# Changing a minibinder against a photolyase/cryptochrome domain protein

The target is a photolyase/cryptochrome alpha/beta domain-containing protein from Nitrosopumilaceae.

Target sequence: MSKYKKTLFIFRRDLRLEDNTGLIYALKNSNEVIPCFILDIDILGNLKKSRLRIKFLNESLKDLNEQLIKRKTNLRIFRGRSEEIIEKIILENKIDGVFLNGDYTKFAQLKENKIKKICNQKKYRF

Starting binder: SEEQERAVMRDSRRAYREYRAIGGEDSDAAFDRFYARLERIHRKYGAPEEDIPYYIVMLVLSA

A model of the two together, with the target as the first chain:
Amino acid sequence: MSKYKKTLFIFRRDLRLEDNTGLIYALKNSNEVIPCFILDIDILGNLKKSRLRIKFLNESLKDLNEQLIKRKTNLRIFRGRSEEIIEKIILENKIDGVFLNGDYTKFAQLKENKIKKICNQKKYRF
Amino acid sequence: SEEQERAVMRDSRRAYREYRAIGGEDSDAAFDRFYARLERIHRKYGAPEEDIPYYIVMLVLSA
Repeated sequence: MSKYKKTLFIFRRDLRLEDNTGLIYALKNSNEVIPCFILDIDILGNLKKSRLRIKFLNESLKDLNEQLIKRKTNLRIFRGRSEEIIEKIILENKIDGVFLNGDYTKFAQLKENKIKKICNQKKYRF
Repeated sequence: SEEQERAVMRDSRRAYREYRAIGGEDSDAAFDRFYARLERIHRKYGAPEEDIPYYIVMLVLSA
């Protein structure tokens, strides 16, 4: 019996399945894991600096999605402010856990803290 | 709007098919031209250009 029924795993810079600690934990502890990627303001701002970054990101997401399809799921893509999107997904899909890997950048750490606050306020695990 | 998004996606899908048909995935210059087509499509329908990366991802994943 898994600890969580339906959880969300948010890919960020870790666009891979191998050695993905947060994904492994989510898979071991959930009946269902929804993998997603969120195109938020910070990512869009970085992509605007170079169109070739967009090409590289798309290639990485395609490779990741092909691997997820082999596992009988698929990558969900969202756009918008991460906090607002995550809250909407939680409510609309009855998500009872949200997972992501840690990040060394100050910018990513601030976003992670905001996500933890959303999960605590809505009784969902981070 | 829903009609705006459908028109943008319809035209963008055509542009993506043509980009792939010329082997554009192997060419940065072809990608730049493809991106410029998407900019024109977004302007044509009054759609936000900041949404272009989202449309590209959706086109790539649905191919």

Every structure, and every gain, loss or tie described here, is computed rather than measured.

## Variant 1

What does M58E, in the binder's third helix, do?

Result: Predicted binding is weaker. Met58 rests against target Ile77, which glutamate hardly reaches. A charged side chain is probably a poor partner for this hydrophobic residue.

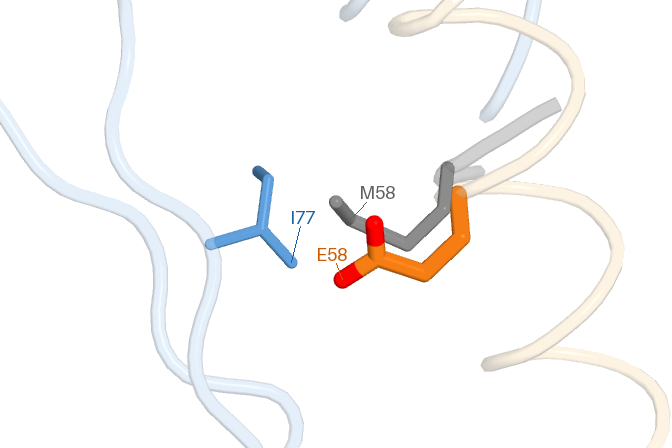
M58E beside target Ile77, with the old side chain gray, the new one orange and target residues blue. Here and below, any dashes link polar atoms that lie close in one sampled model; a bond that most other predictions lack is treated as absent in the text.

## Variant 2

How does E50D, in the same helix, fare?

Result: It scores level with the running best, still the starting design. Glu50 only brushes target Leu44, while aspartate lies against target Lys48 and forms a salt bridge. That pairing brings no evident benefit.

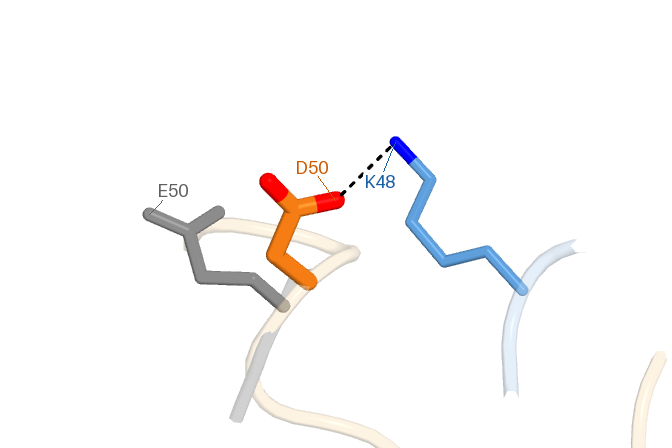
E50D with target Lys48.

## Variant 3

What follows from F31L in helix 2?

Result: The variant is predicted to bind worse. Phe31 lies across target Arg51, Ile54 and Lys55, whereas leucine makes no lasting contact. Binder Asp28 also loses target Leu52 and Lys55. The flat ring may help seat this helix.

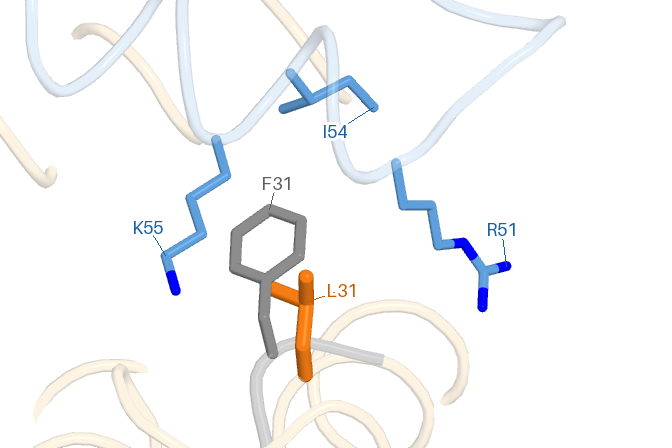
F31L with target Arg51, Ile54 and Lys55.

## Variant 4

What is the effect of P53D in helix 3?

Result: Predicted binding is far weaker. Pro53 nestles against target Leu44, Leu47 and Ile54, and with aspartate no reliable binding arrangement emerges. Burying a charge among these nonpolar residues is likely costly.

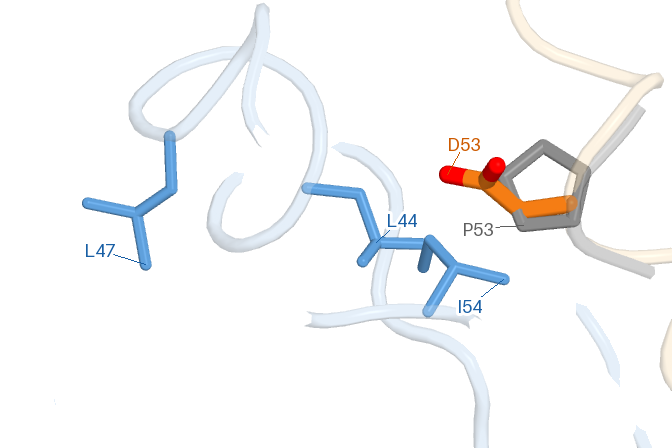
P53D with target Leu44, Leu47 and Ile54.

## Variant 5

How do E5Y, F31T and L61H, one in each helix, fare together?

Result: They score far below the running best, and the binder's placement becomes uncertain. The changes remove Glu5's salt bridge to target Arg79, the Phe31 ring, and binder Leu61's packing against target Lys62, Asn65 and Ile77. Their separate effects cannot be told apart.

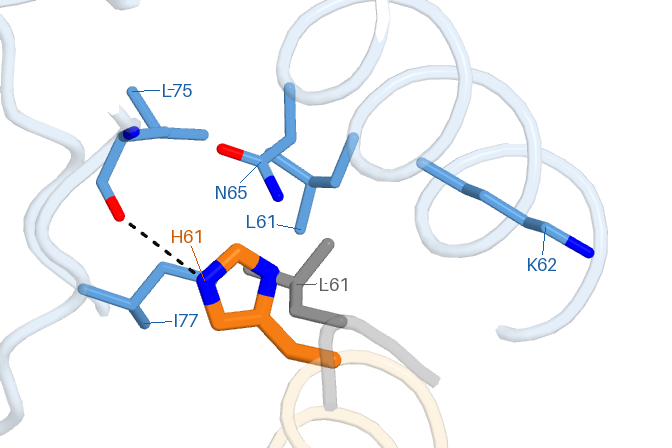
L61H with target Leu61, Lys62, Asn65, Leu75 and Ile77.

## Variant 6

What does Y54D do in helix 3?

Result: It is expected to hurt. Tyr54 covers target Leu39, Ile77 and Arg79. Aspartate gains salt bridges to target Lys48 and Arg79 but gives up Ile77, and binder Glu5 loses its bridge to Arg79. The new charge pairs apparently cannot replace the ring.

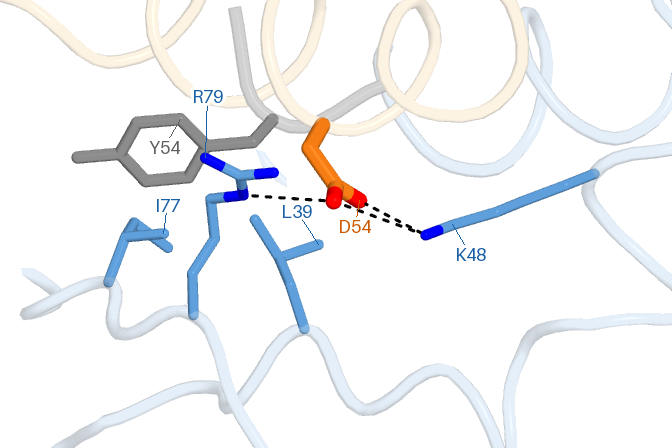
Y54D with target Leu39, Lys48, Ile77 and Arg79.

## Variant 7

How does Y35K, in helix 2, compare?

Result: This is expected to be a weaker binder. Tyr35 leans on target Arg51 and Ile54, while lysine only grazes target Lys48 and Ile54. The binder shifts, breaking Glu39's salt bridge to Arg51. Lost packing and an extra positive charge on a basic surface may both contribute.

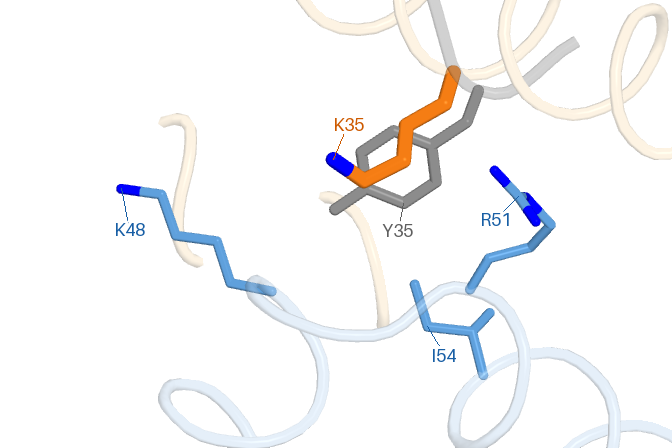
Y35K with target Lys48, Arg51 and Ile54.

## Variant 8

What happens with Y54M?

Result: Predicted binding is weaker. Methionine touches the same target residues as tyrosine, but binder Glu5 loses target Arg79, and binder Pro53 loses target Leu47 and Ile54. The rigid ring may support surrounding contacts in a way a flexible chain cannot.

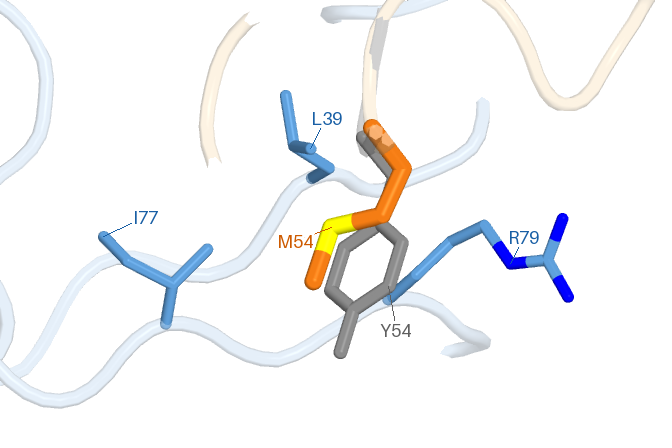
Y54M with target Leu39, Ile77 and Arg79.

## Variant 9

What comes of V60T in helix 3?

Result: The variant is predicted to bind better and becomes the running best. Threonine, similar in shape to valine, keeps the packing against target Asn58 and Lys62. Its hydroxyl allows a new hydrogen bond to Asn58, the likely source of the gain.

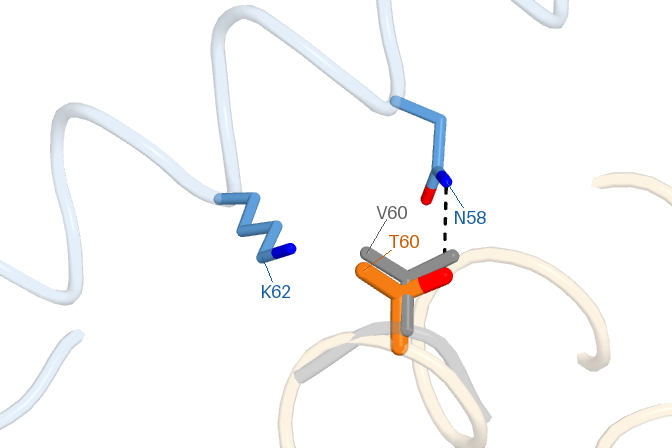
V60T with target Asn58 and Lys62.

## Variant 10

How does P53L fare?

Result: Predicted binding is essentially unchanged, and proline stays. Leucine trades target Leu44, Leu47 and Ile54 for target Leu39. Set beside P53D, this suggests that nonpolar character matters more here than proline itself.

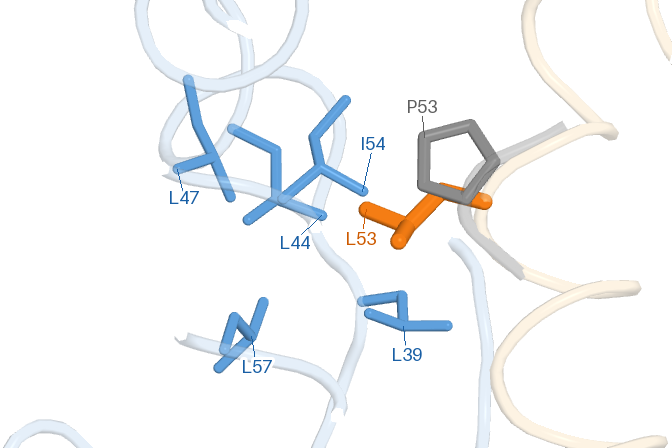
P53L with target Leu39, Leu44, Leu47, Ile54 and Leu57.

## Variant 11

What does A36D do in helix 2?

Result: It is expected to help, and it joins V60T in the running best. Alanine scarcely reaches target Arg51, but aspartate forms a salt bridge with it, as binder Asp32 now does too. Acidic groups around this arginine seem to outweigh Phe31's lost contact with target Ile54.

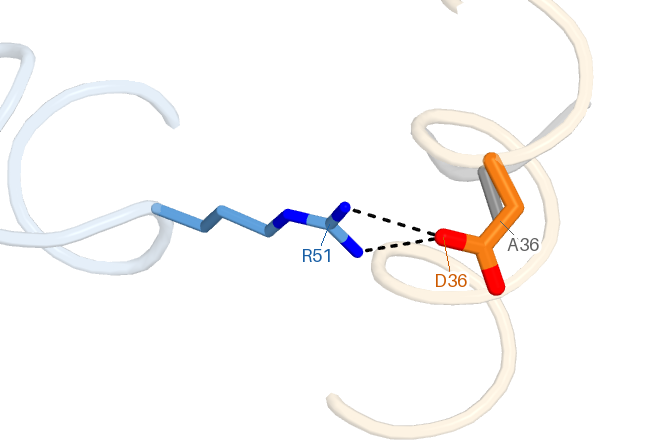
A36D with target Arg51.

## Variant 12

What is the effect of D51S in helix 3?

Result: The variant ties with the running best and is set aside. A hydrogen bond replaces the salt bridge to target Arg79, so a neutral polar partner appears sufficient.

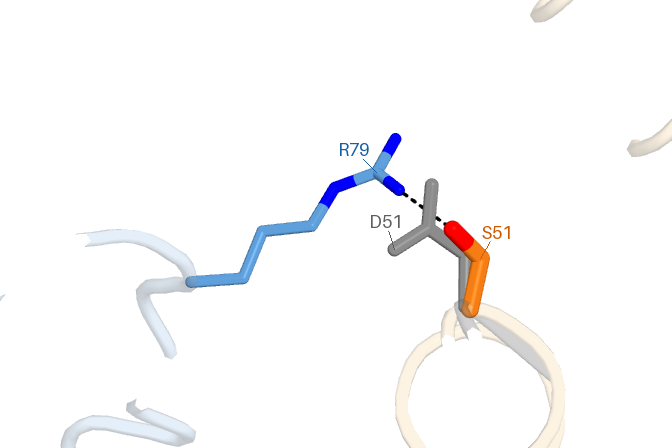
D51S with target Arg79.

## Variant 13

What do E18A in helix 1, D26G in the following loop and V57I in helix 3 do together?

Result: Predicted binding stays about the same, and none is kept. Binder positions 18 and 26 make no lasting target contact before or after. Ile57 retains valine's contacts with target Leu61 and Ile77 and adds target Leu39, without a net gain for the set.

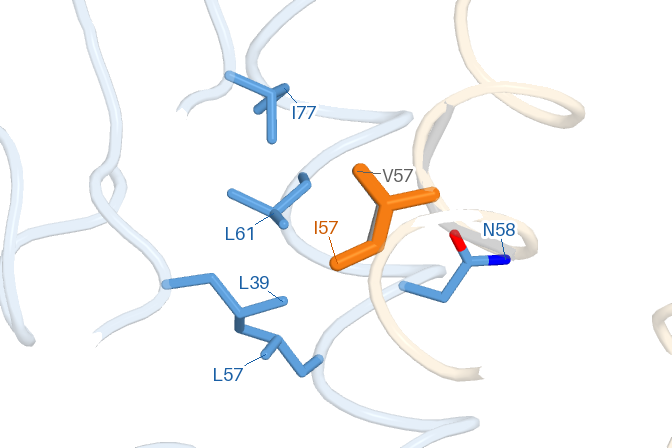
V57I with target Leu39, Leu57, Asn58, Leu61 and Ile77.

## Variant 14

How does I22A, in helix 1, fare with P53L and L59V?

Result: The combination scores above the running best, and all three changes carry forward. Binder positions 22 and 59 stay clear of the target, and Leu53 again moves to target Leu39. Binder Phe31 regains target Ile54, while binder Glu25 settles against target Glu59 despite their matching charges. P53L alone was neutral earlier, and the contacts do not clearly explain the gain.

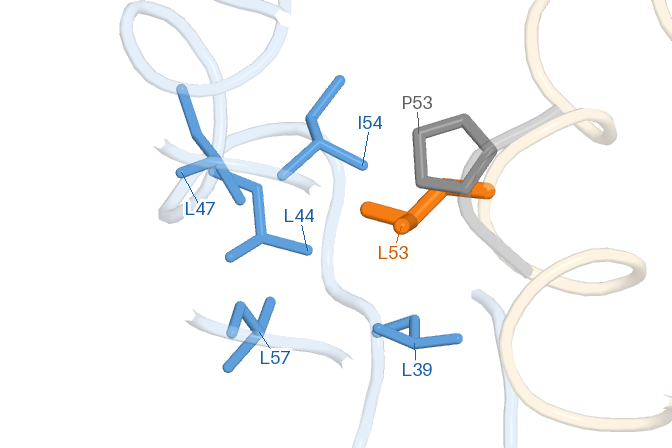
P53L with target Leu39, Leu44, Leu47, Ile54 and Leu57.

## Variant 15

What does F31Y do?

Result: This is expected to be a far weaker binder. Tyrosine keeps target Lys55 but loses Arg51 and Ile54, and binder Asp28 slips off target Leu52. Together with F31L, this suggests a close fit to phenylalanine, with little tolerance for an added hydroxyl.

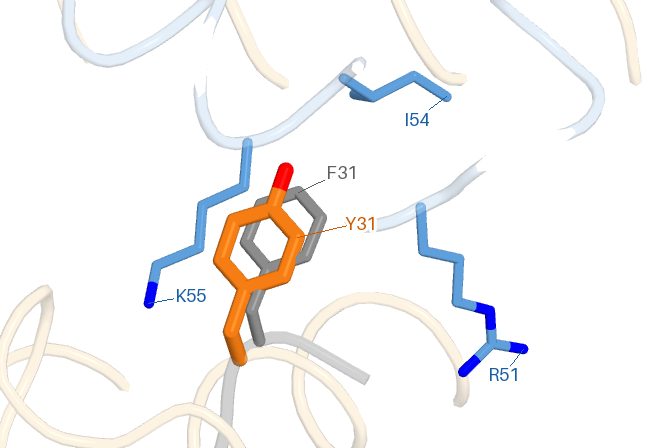
F31Y with target Arg51, Ile54 and Lys55.

## Variant 16

How do the loop changes E25R and S27D fare with E50D?

Result: They score about level with the running best and are not kept. Glu25 pairs with target Lys62 but sits near target Glu59. Arginine reverses this, bridging to target Glu59 and Asp63 while facing Lys62's positive charge, so the effects may cancel. Binder position 27 still only skims target Lys55, and Asp50 again pairs with target Lys48.

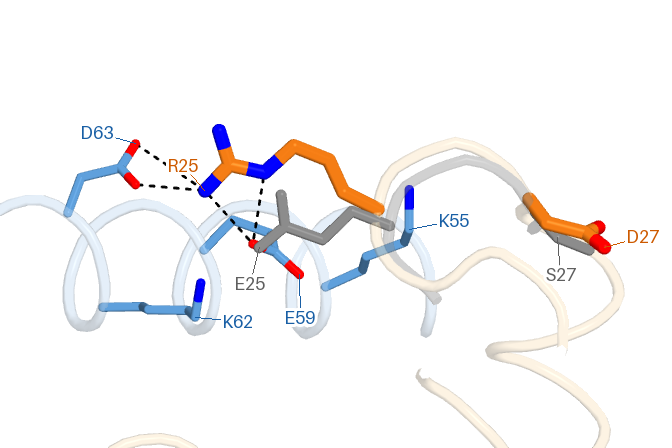
E25R and S27D with target Lys55, Glu59, Lys62 and Asp63.

## Variant 17

What follows from D32N in helix 2?

Result: Predicted binding holds steady, and aspartate stays. Asparagine keeps the backbone hydrogen bond with target Arg51 but loses the salt bridge and packing. Binder Asp36 and Glu39 may already supply enough negative charge.

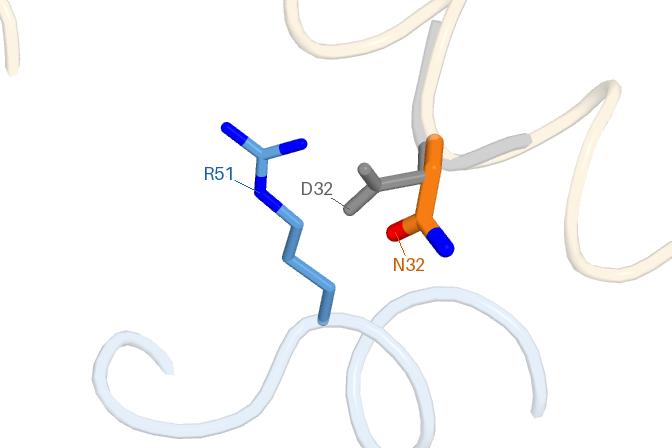
D32N with target Arg51.

## Variant 18

What happens when F31L, V57I and L61I are combined?

Result: The variant is predicted to bind far worse. Leu31 holds only target Lys55, and binder Asp28 loses target Leu52 and Lys55. Ile57 adds target Leu39, while binder Ile61 exchanges target Lys62 for target Leu61. F31L scored lower alone, making it a likely contributor, but the other changes may share responsibility.

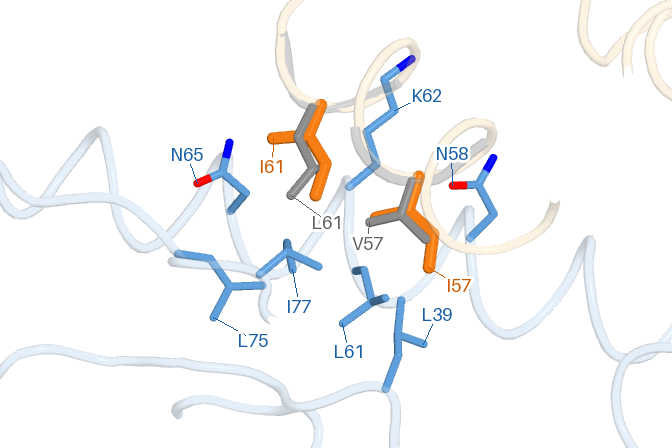
L61I and V57I with target Leu39, Asn58, Leu61, Lys62, Asn65, Leu75 and Ile77.

## Variant 19

How does R20M, in helix 1, compare?

Result: It makes no real difference to predicted binding and is not kept. Arg20 sits near the similarly charged target Lys62, which methionine merely brushes. Any repulsion was probably minor.

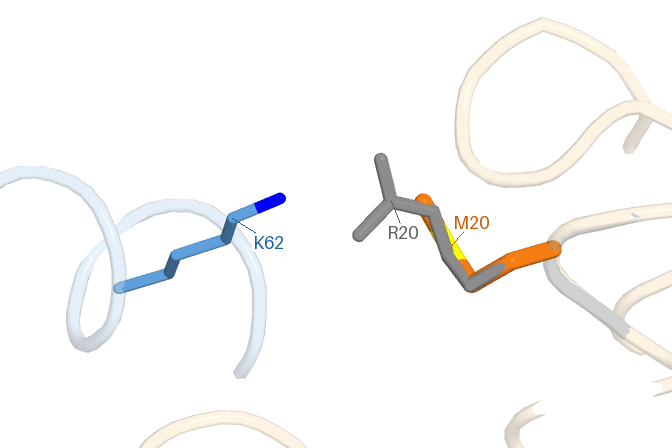
R20M with target Lys62.

## The final design

Variant 14 is the overall best, carrying I22A, A36D, P53L, L59V and V60T. Its modelled interface is confident, and it is predicted to bind far better than the starting design.

Final binder: SEEQERAVMRDSRRAYREYRAAGGEDSDAAFDRFYDRLERIHRKYGAPEEDILYYIVMVTLSA

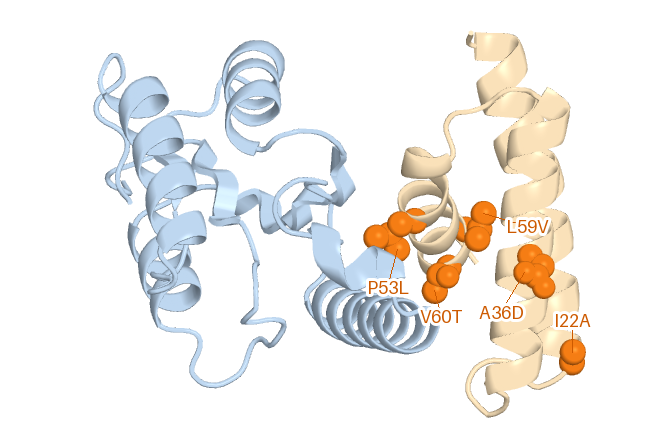
The final complex, with the target pale blue, the binder pale orange and side chains that differ from the start as orange spheres.

## What this target wants from a binder

The predictions favor aromatic anchors: binder Phe31 and Tyr35 against target Arg51 and Ile54, and binder Tyr54 over target Leu39, Ile77 and Arg79. Along helix 3 they favor nonpolar packing, with proline or leucine at 53 and methionine at 58. Binder Val57 and Leu61 also cover target Ile77, though neither was changed alone.

Among polar contacts, the predictions favor binder Thr60 hydrogen bonding to target Asn58 and binder Asp36 pairing with target Arg51. Binder positions 32 and 51 accept neutral polar residues, and position 20 accepts methionine.

They argue against acidic residues at binder positions 53, 54 and 58, lysine at 35, and even conservative replacements for Phe31. Added salt bridges are expected to help only in some places, and do not appear to make up for a lost aromatic anchor.